A binder for this site has a mixed chemical problem to solve. The target, a TIGR02301 family protein from Parvibaculaceae, presents a largely helical surface where leucine, isoleucine and aromatic rings lie among arginines and amides. Covering the oily groups shields them from water, but any polar neighbour buried along with them needs a new hydrogen-bonding partner.

The binder is a 116-residue nanobody. Every structure here is predicted, and every binding outcome is inferred from those models without any measurement.

Target sequence: MLIALSLMMTVAAADPARANPILEDGLSRLAGTLGAVHYLRTLCRPSEGQQWRNKMLDILSSNDIDQASRNALIGAFNAGYSRQQSAHSRCTAAAANLGNTYARQGAQQARQLAGRLGS

Starting nanobody: QVQLVESGGGLVRTGGSLRLSCAASGSTSDIVLTKWYRQAPGLQREWIATIYVRGNLNYASSVEGRFTGSRENEETVYLYLNNLEPEDTAVYYCEVLKFYSGTTYWGQGTQVTVSS

Co-folded model of the target and the binder:
Amino acid sequence: MLIALSLMMTVAAADPARANPILEDGLSRLAGTLGAVHYLRTLCRPSEGQQWRNKMLDILSSNDIDQASRNALIGAFNAGYSRQQSAHSRCTAAAANLGNTYARQGAQQARQLAGRLGS
Amino acid sequence: QVQLVESGGGLVRTGGSLRLSCAASGSTSDIVLTKWYRQAPGLQREWIATIYVRGNLNYASSVEGRFTGSRENEETVYLYLNNLEPEDTAVYYCEVLKFYSGTTYWGQGTQVTVSS
């Protein structure tokens, strides 16, 4: 058999489900916010443990989200986490205040998404 | 750094069953999901299942109803292959994604051969 029969080893997009684009954008923003909160609260309130990462896991476990969207949401969470990690190496008043701000923003984002999913 | 070992492959007759495992070791505490792929001779690698750490499962339409995934813990997942057909003959691979990393990790694969 000729070498020319070698096929390119690519991961084909075989996932049959696609996310609603509006839902995907809203969840992506929430995922990034959760990543930011997770880092800042791990830094400033370590006794909260993995609370914020666990909220991200709960979102990922939902049957309403397709596979491609779940991969993108992990990326958004990681990006939000990394941005805060790059900006804050220890718990200052600024980091703690920003953690509070992102926690409130995340709650608002989640409430807005729940309204759209419930319709 | 994560190392993955697939196991449980083998030779089985049409209609038979196998259980594959994907065992992760190393820095495994932040694993989010494990995917299963297969590659038959001369074909592209095909996604077949995703198993999330929190229990959701997704399957490719080509295997839905015949294959079942499960998660034992953060490091170990299984793929149960039922009602196997010769077209299921392939090397089966797992892939792991983690929090805080842009890198995915792959195993070396386990061969499944289904005879007529």

Residues are numbered sequentially along each chain, without an antibody numbering scheme. All three binding loops start in contact: CDR1 with target Arg53 and Ile74, CDR2 with residues from Leu57 to Arg70, and CDR3 with a patch including His38, Phe77 and Tyr81. A script chooses the swaps, and each variant is built on, and compared with, the best design so far.

The first variant, p.Leu33Tyr/p.Tyr52Phe/p.Arg54Met, is predicted to be severely damaging. Originally, CDR1's Leu33 rests on target Ile74, while CDR2's Tyr52 meets target Arg70 and Arg54 forms a salt bridge with target Asp58. The variant has no reliable pose, and the three swaps cannot be disentangled.

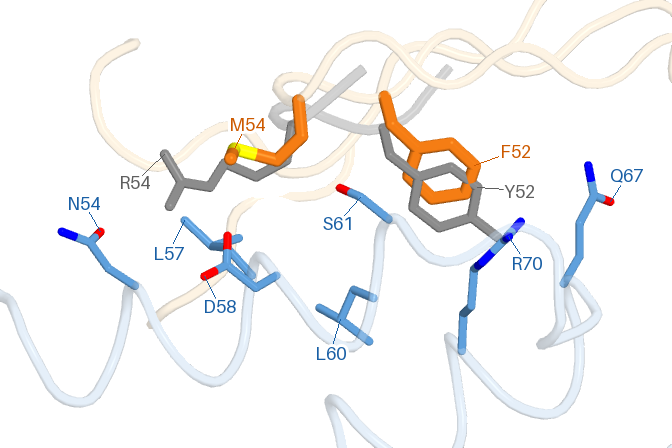
The swaps p.Arg54Met and p.Tyr52Phe, with old side chains gray, new ones orange and target residues, including Leu57, Asp58 and Arg70, blue. Only one of the repeated predictions is pictured each time, with dashes for its possible hydrogen bonds; the discussion ignores those that don't recur across predictions.

With p.Leu33Asn/p.Phe99Ile/p.Tyr100Leu, the modelled interaction gets much weaker. CDR3 gives up two rings: Phe99, which lay against target Arg53, Met56, Leu57 and Phe77, and Tyr100, which met target His38, Phe77 and Tyr81. Lost aromatic surface is a plausible cause, but no dependable complex emerges to confirm it.

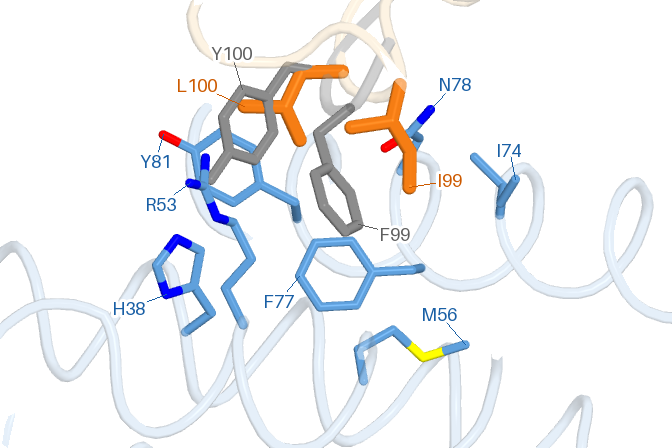
The swaps p.Phe99Ile and p.Tyr100Leu, overlaid on the earlier pose near target His38, Phe77 and Tyr81.

In CDR2, p.Val53Ile is predicted to be advantageous. Both side chains touch target Leu57, and isoleucine's extra carbon probably fits that oily neighbour more snugly. Ile53 is carried forward.

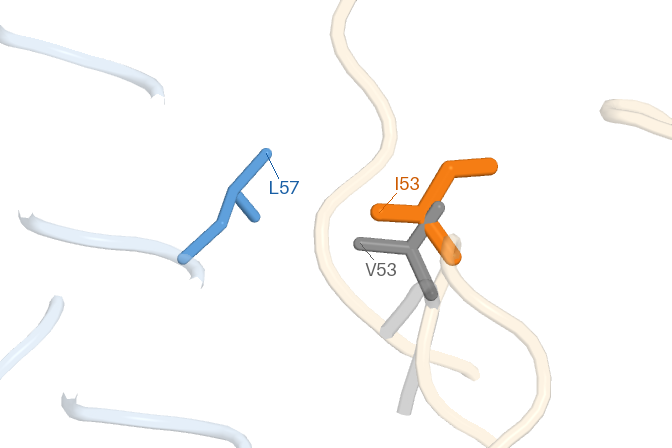
The p.Val53Ile swap beside target Leu57.

Next door, p.Arg54Met makes the modelled interaction far weaker. The binder's arginine leaned on target Leu57, hydrogen-bonded to target Asn54 and paired with target Asp58. Methionine cannot reproduce those polar links, which may be why this particular loop no longer supports a convincing pose.

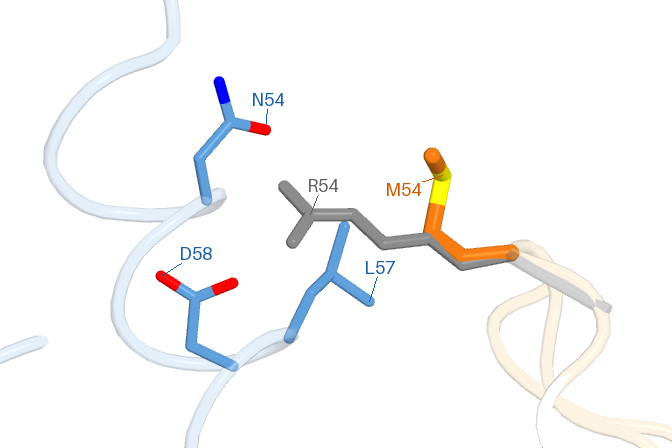
The p.Arg54Met swap on the earlier pose, with target Asn54, Leu57 and Asp58.

The CDR1 swap p.Ser29Asp is predicted to be highly damaging. Ser29 had no consistent contact with the target, yet the variant cannot be placed reliably. The contacts do not explain this result.

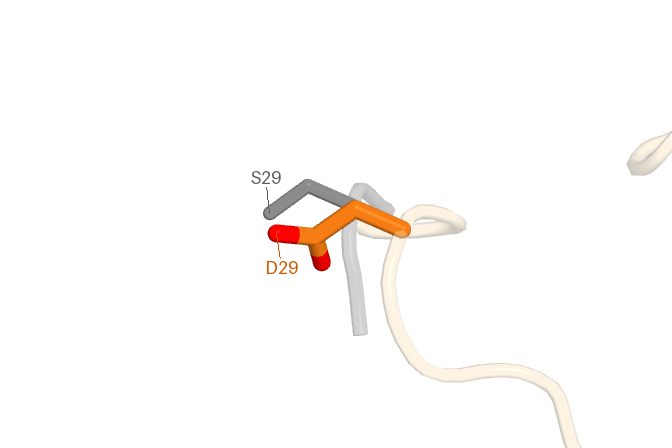
The p.Ser29Asp swap, with no target residue near enough to draw.

The modelled interaction also gets much weaker with p.Leu33Asp/p.Asn58Leu/p.Leu97Phe. Binder Leu33 and CDR3's Leu97 both covered target Ile74, while CDR2's Asn58 hydrogen-bonded to target Asn63 and Arg70. A charge beside an oily residue, lost hydrogen bonds or crowding could each contribute, but the new pose is too uncertain to tell.

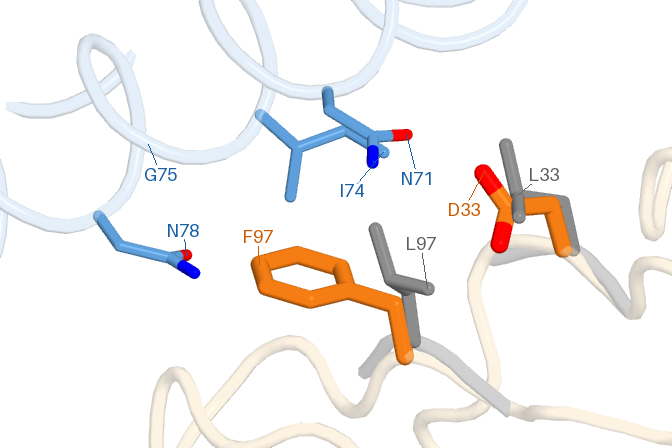
The swaps p.Leu97Phe and p.Leu33Asp on the earlier pose, near target Asn71 and Ile74.

The combination p.Leu33Val/p.Arg54Phe/p.Asn58Pro is predicted to be severely damaging. It shortens a side chain touching target Ile74 and removes CDR2's polar partners for target Asp58 and Arg70. Proline may also strain the backbone, though there is no trustworthy pose to inspect.

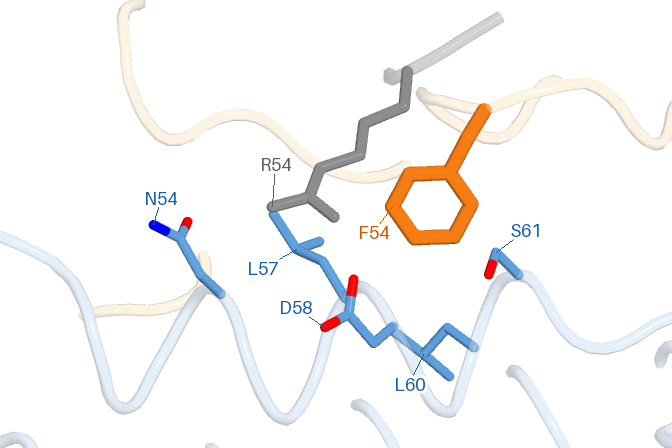
The p.Arg54Phe swap near target Asn54, Leu57 and Asp58.

With p.Thr50Ser/p.Arg54Gln/p.Phe99Trp, the modelled interaction gets far weaker, and the nanobody sits differently. In CDR2, Ser50 loses threonine's hydrogen bond to target Gln67, and Gln54 meets target Gln50 in place of arginine's partners. Trp99 keeps much of the old ring's packing and reaches target Ile74, so retained contacts can accompany a poor prediction.

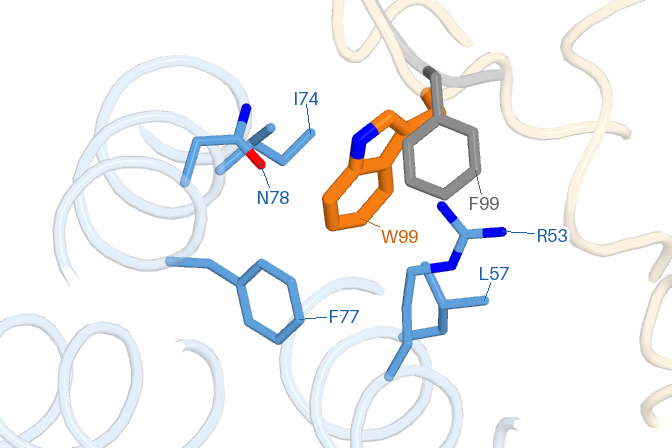
The p.Phe99Trp swap near target Arg53, Ile74 and Phe77, with the old binder laid onto the new pose.

The variant p.Lys35Tyr/p.Tyr52Phe/p.Arg54His makes the modelled interaction stronger. CDR1's Tyr35 keeps lysine's contacts with target Gln67 and Asn71 and adds packing against the latter. Phe52 loses a hydrogen bond to target Arg70 but lies against target Leu60, Ser61 and Arg70. His54 only grazes the target, so the salt bridge is dispensable in this combination.

Elsewhere, binder Leu33 reaches target Arg70, and binder Tyr37 replaces Thr50 in hydrogen-bonding to target Gln67. Broader packing may offset the lost polar links. All three swaps are kept.

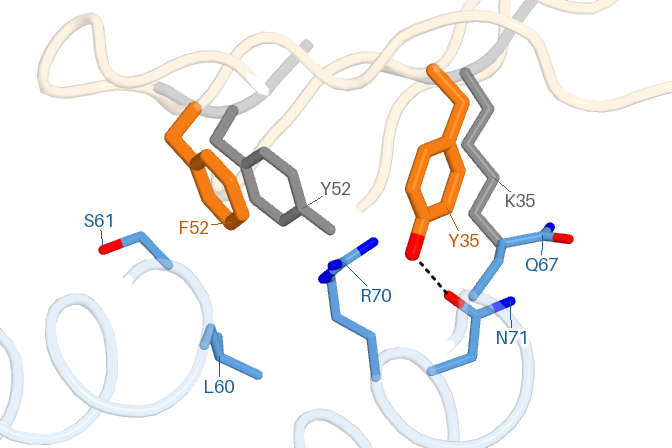
The swaps p.Tyr52Phe and p.Lys35Tyr among target Leu60, Ser61, Gln67, Arg70 and Asn71.

In CDR3, p.Tyr100Lys is predicted to be highly damaging. Tyrosine lay against target His38 and Tyr81 and hydrogen-bonded to target His38 and Arg53. Lysine lacks the flat ring and would bring positive charge near that arginine, which may explain why no credible pose remains.

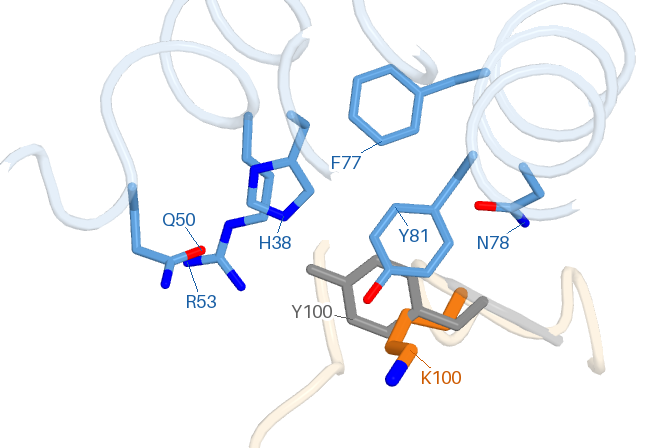
The p.Tyr100Lys swap with target His38, Arg53 and Tyr81.

The modelled interaction gets weaker with p.Val32Thr/p.Leu97Val/p.Ser101Arg. Binder Thr32 and Val97 still touch target Ile74, though one is more polar and the other smaller than before. In CDR3, Arg101 merely brushes target Asn78, where serine had a backbone hydrogen bond. Any of these changes could contribute.

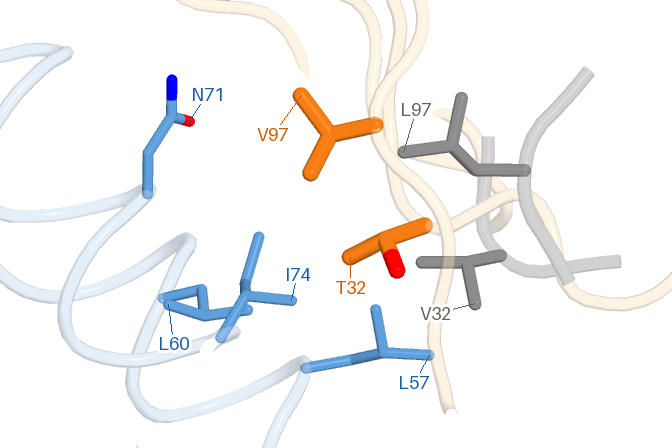
The swaps p.Val32Thr and p.Leu97Val near target Leu60, Asn71 and Ile74.

The variant p.Asp30Val/p.Phe99Tyr/p.Tyr100Leu is predicted to be severely damaging. It removes two polar partners of target Arg53: the salt bridge from CDR1's Asp30 and the hydrogen bond from Tyr100. Those losses are reasonable suspects, although the new pose is unreliable.

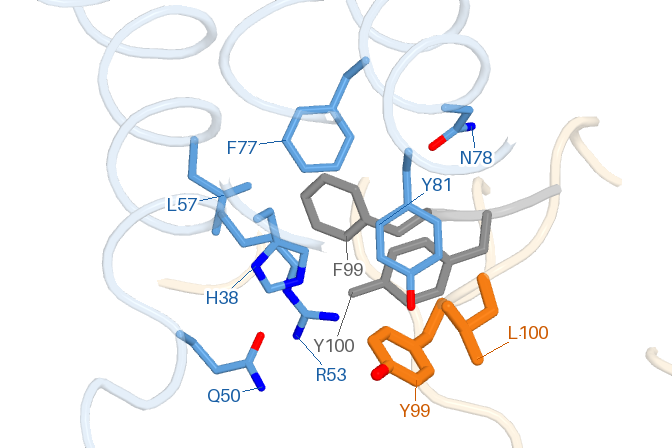
The swaps p.Phe99Tyr and p.Tyr100Leu on the earlier pose, beside target His38, Arg53 and Phe77.

The variant p.Tyr35Val/p.Phe99Tyr/p.Ser101Thr is predicted to be advantageous. Binder Val35 retains target Gln67 but lets go of Asn71, Tyr99 retains target Arg53 and Phe77 but leaves Leu57, and Thr101 preserves the backbone hydrogen bond with target Asn78.

Binder Thr50 takes back the bond to target Gln67 from Tyr37, while target Arg70 loses its packing with binder Leu33 and its hydrogen bond with binder Asn58. These exchanges do not clearly explain the gain. All three swaps join the best design so far.

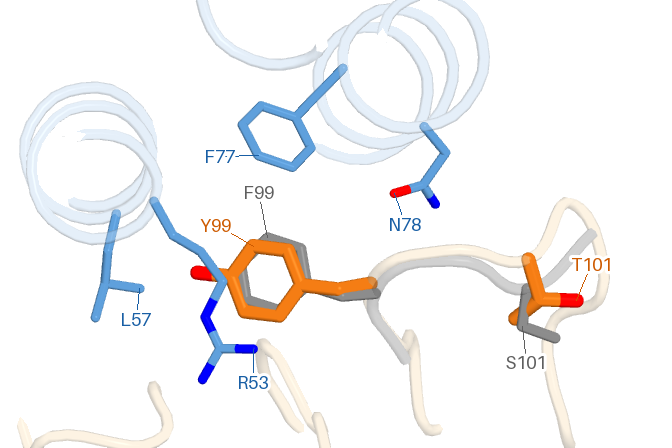
The swaps p.Phe99Tyr and p.Ser101Thr with target Arg53, Leu57, Phe77 and Asn78.

In CDR1, p.Val32Leu makes the modelled interaction weaker. Leucine still meets target Ile74 and also reaches target Leu60, while binder Tyr99 and Tyr100 gain contacts with target Arg53. More contact need not mean a better fit, and valine's compact, oily shape may simply suit this spot.

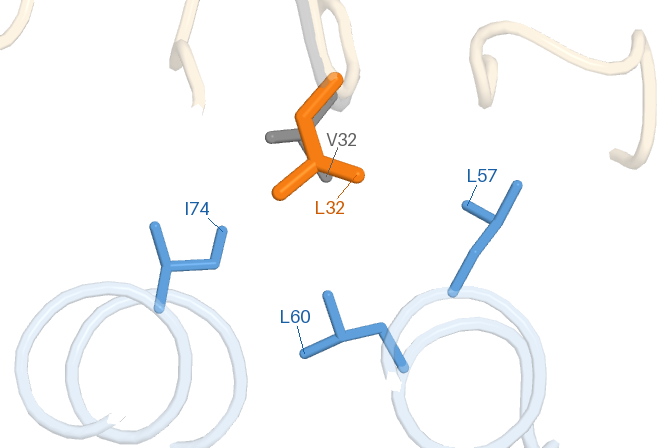
The p.Val32Leu swap beside target Leu57, Leu60 and Ile74.

With p.Val35Lys/p.Lys98Leu/p.Thr101Ser, the modelled interaction gets much weaker, leaving no dependable pose. Binder Val35 had touched target Gln67, and CDR3's Lys98 and Thr101 had backbone hydrogen bonds with target Asn78. Two swaps restore starting residues, which casts suspicion on Leu98 without isolating it.

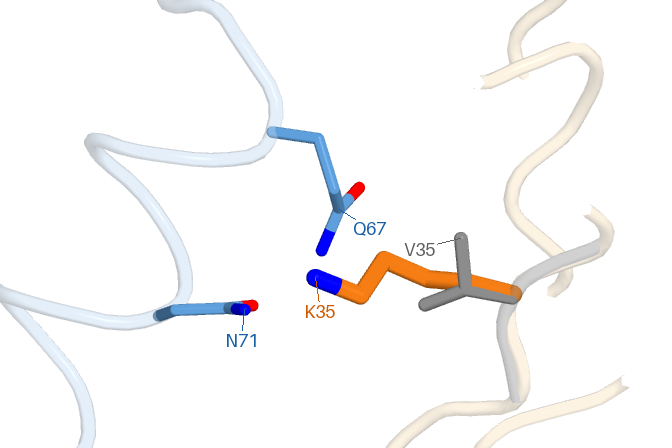
The p.Val35Lys swap on the earlier pose, with target Gln67 and Asn71.

The CDR1 swap p.Asp30Glu is predicted to be tolerated, with essentially no change. Either acid forms the salt bridge to target Arg53, suggesting that charge matters more than exact length here. Asp30 stays.

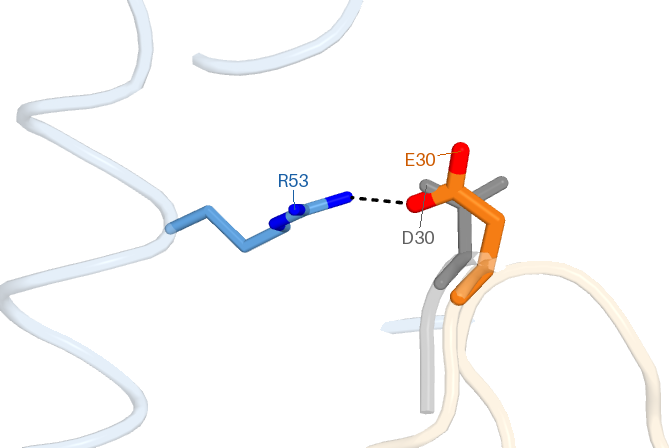
The p.Asp30Glu swap beside target Arg53.

Together, p.Val35Ser/p.His54Tyr/p.Glu95Gln are predicted to be highly damaging. Binder Ser35 scarcely reaches target Gln67, Tyr54 keeps histidine's contact with target Leu57, and CDR3 position 95 remains marginal to the interface. Binder Leu33 comes off target Ile74, so lost packing may outweigh the hydrogen bonds gained by binder Asn58 and Tyr99.

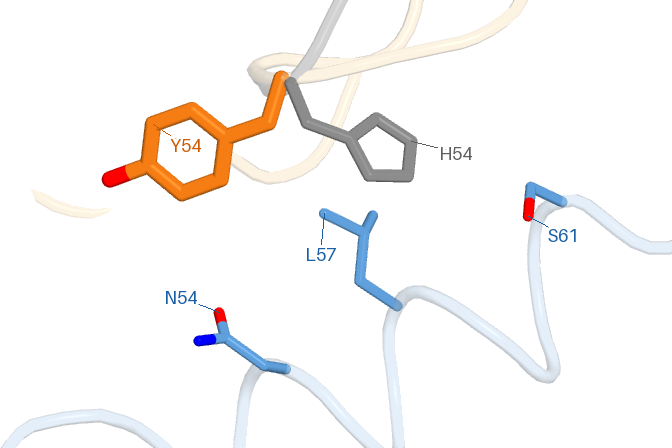
The p.His54Tyr swap near target Asn54, Leu57 and Ser61.

Within CDR3, p.Leu97Phe/p.Tyr99Leu/p.Thr101Asn makes the modelled interaction far weaker. Positions 97 and 99 keep their partners, but Asn101 loses the link to target Asn78 and the nanobody shifts. Target Arg53 loses its polar bonds to binder Asp30 and Tyr100, and binder Val32 moves from target Ile74 to Leu57. Swaps in one loop can thus disturb another.

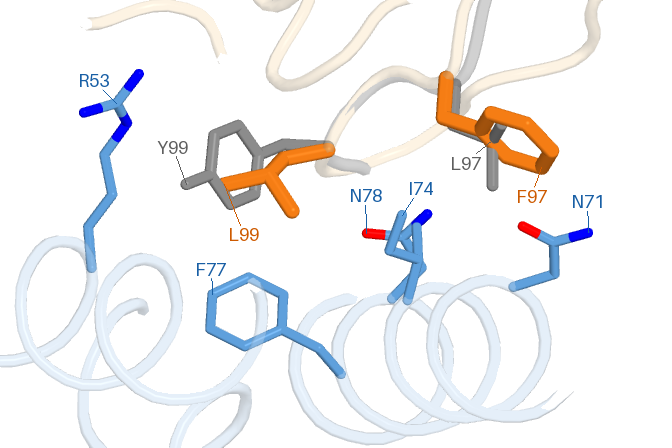
The swaps p.Tyr99Leu and p.Leu97Phe near target Arg53, Ile74 and Phe77, with the old binder laid onto the new pose.

In CDR2, p.Asn58Ser leaves the modelled interaction about the same. Asparagine rested against target Arg70, whereas serine hydrogen-bonds to it, apparently an even trade. Asn58 is retained.

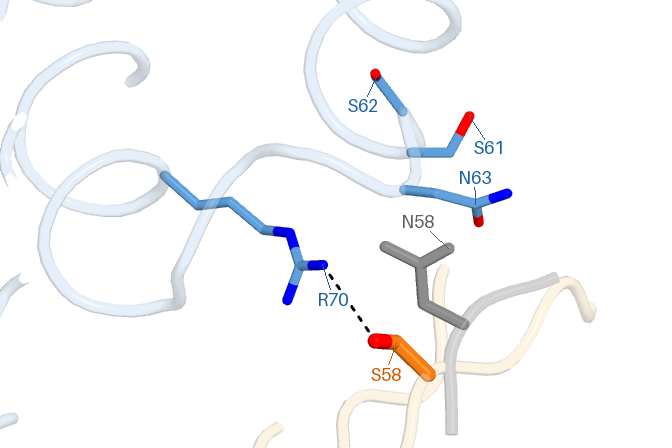
The p.Asn58Ser swap with target Ser61, Ser62, Asn63 and Arg70.

The best design overall carries p.Lys35Val/p.Tyr52Phe/p.Val53Ile/p.Arg54His/p.Phe99Tyr/p.Ser101Thr. Its modelled interaction is far stronger than the starting nanobody's, and its interface is predicted with confidence.

Final sequence: QVQLVESGGGLVRTGGSLRLSCAASGSTSDIVLTVWYRQAPGLQREWIATIFIHGNLNYASSVEGRFTGSRENEETVYLYLNNLEPEDTAVYYCEVLKYYTGTTYWGQGTQVTVSS

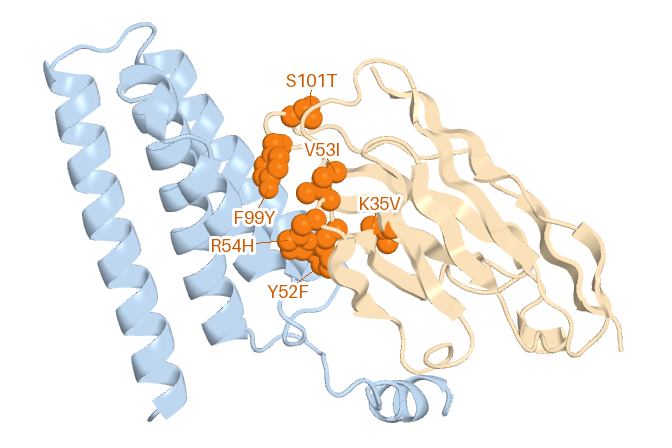
The final complex, with the target pale blue, the binder pale orange and side chains that differ from the start as orange spheres.

The predictions favor an aromatic CDR3, with Tyr99 against target Arg53 and Phe77, and Tyr100 offering a ring to target His38 and Tyr81 and hydrogen bonds to His38 and Arg53. Backbone hydrogen bonds link binder positions 98, 100 and 101 to target Asn78, and the best designs have serine or threonine at 101. Either acid at binder position 30 can pair with target Arg53.

Around target Ile74, the models prefer moderately sized oily side chains: binder Val32, Leu33 and Leu97. Binder Ile53 against target Leu57 is the only gain traced to a single swap. Binder Phe52, His54 and Val35 are supported only in combination with other swaps, while Thr50 supplies hydrogen bonds to target Gln67 and Arg70, and position 58 accepts asparagine or serine.

The clearest things to avoid in the binder, each predicted to be damaging alone, are aspartate at 29, leucine at 32, methionine at 54 and lysine at 100. Replacing the rings at 99 or 100 with aliphatic side chains, or changing Leu33, also fares poorly, though only in grouped swaps. Overall, the predictions favor well-fitted cover for the target's oily residues, with polar partners kept in place for its Arg53 and Asn78.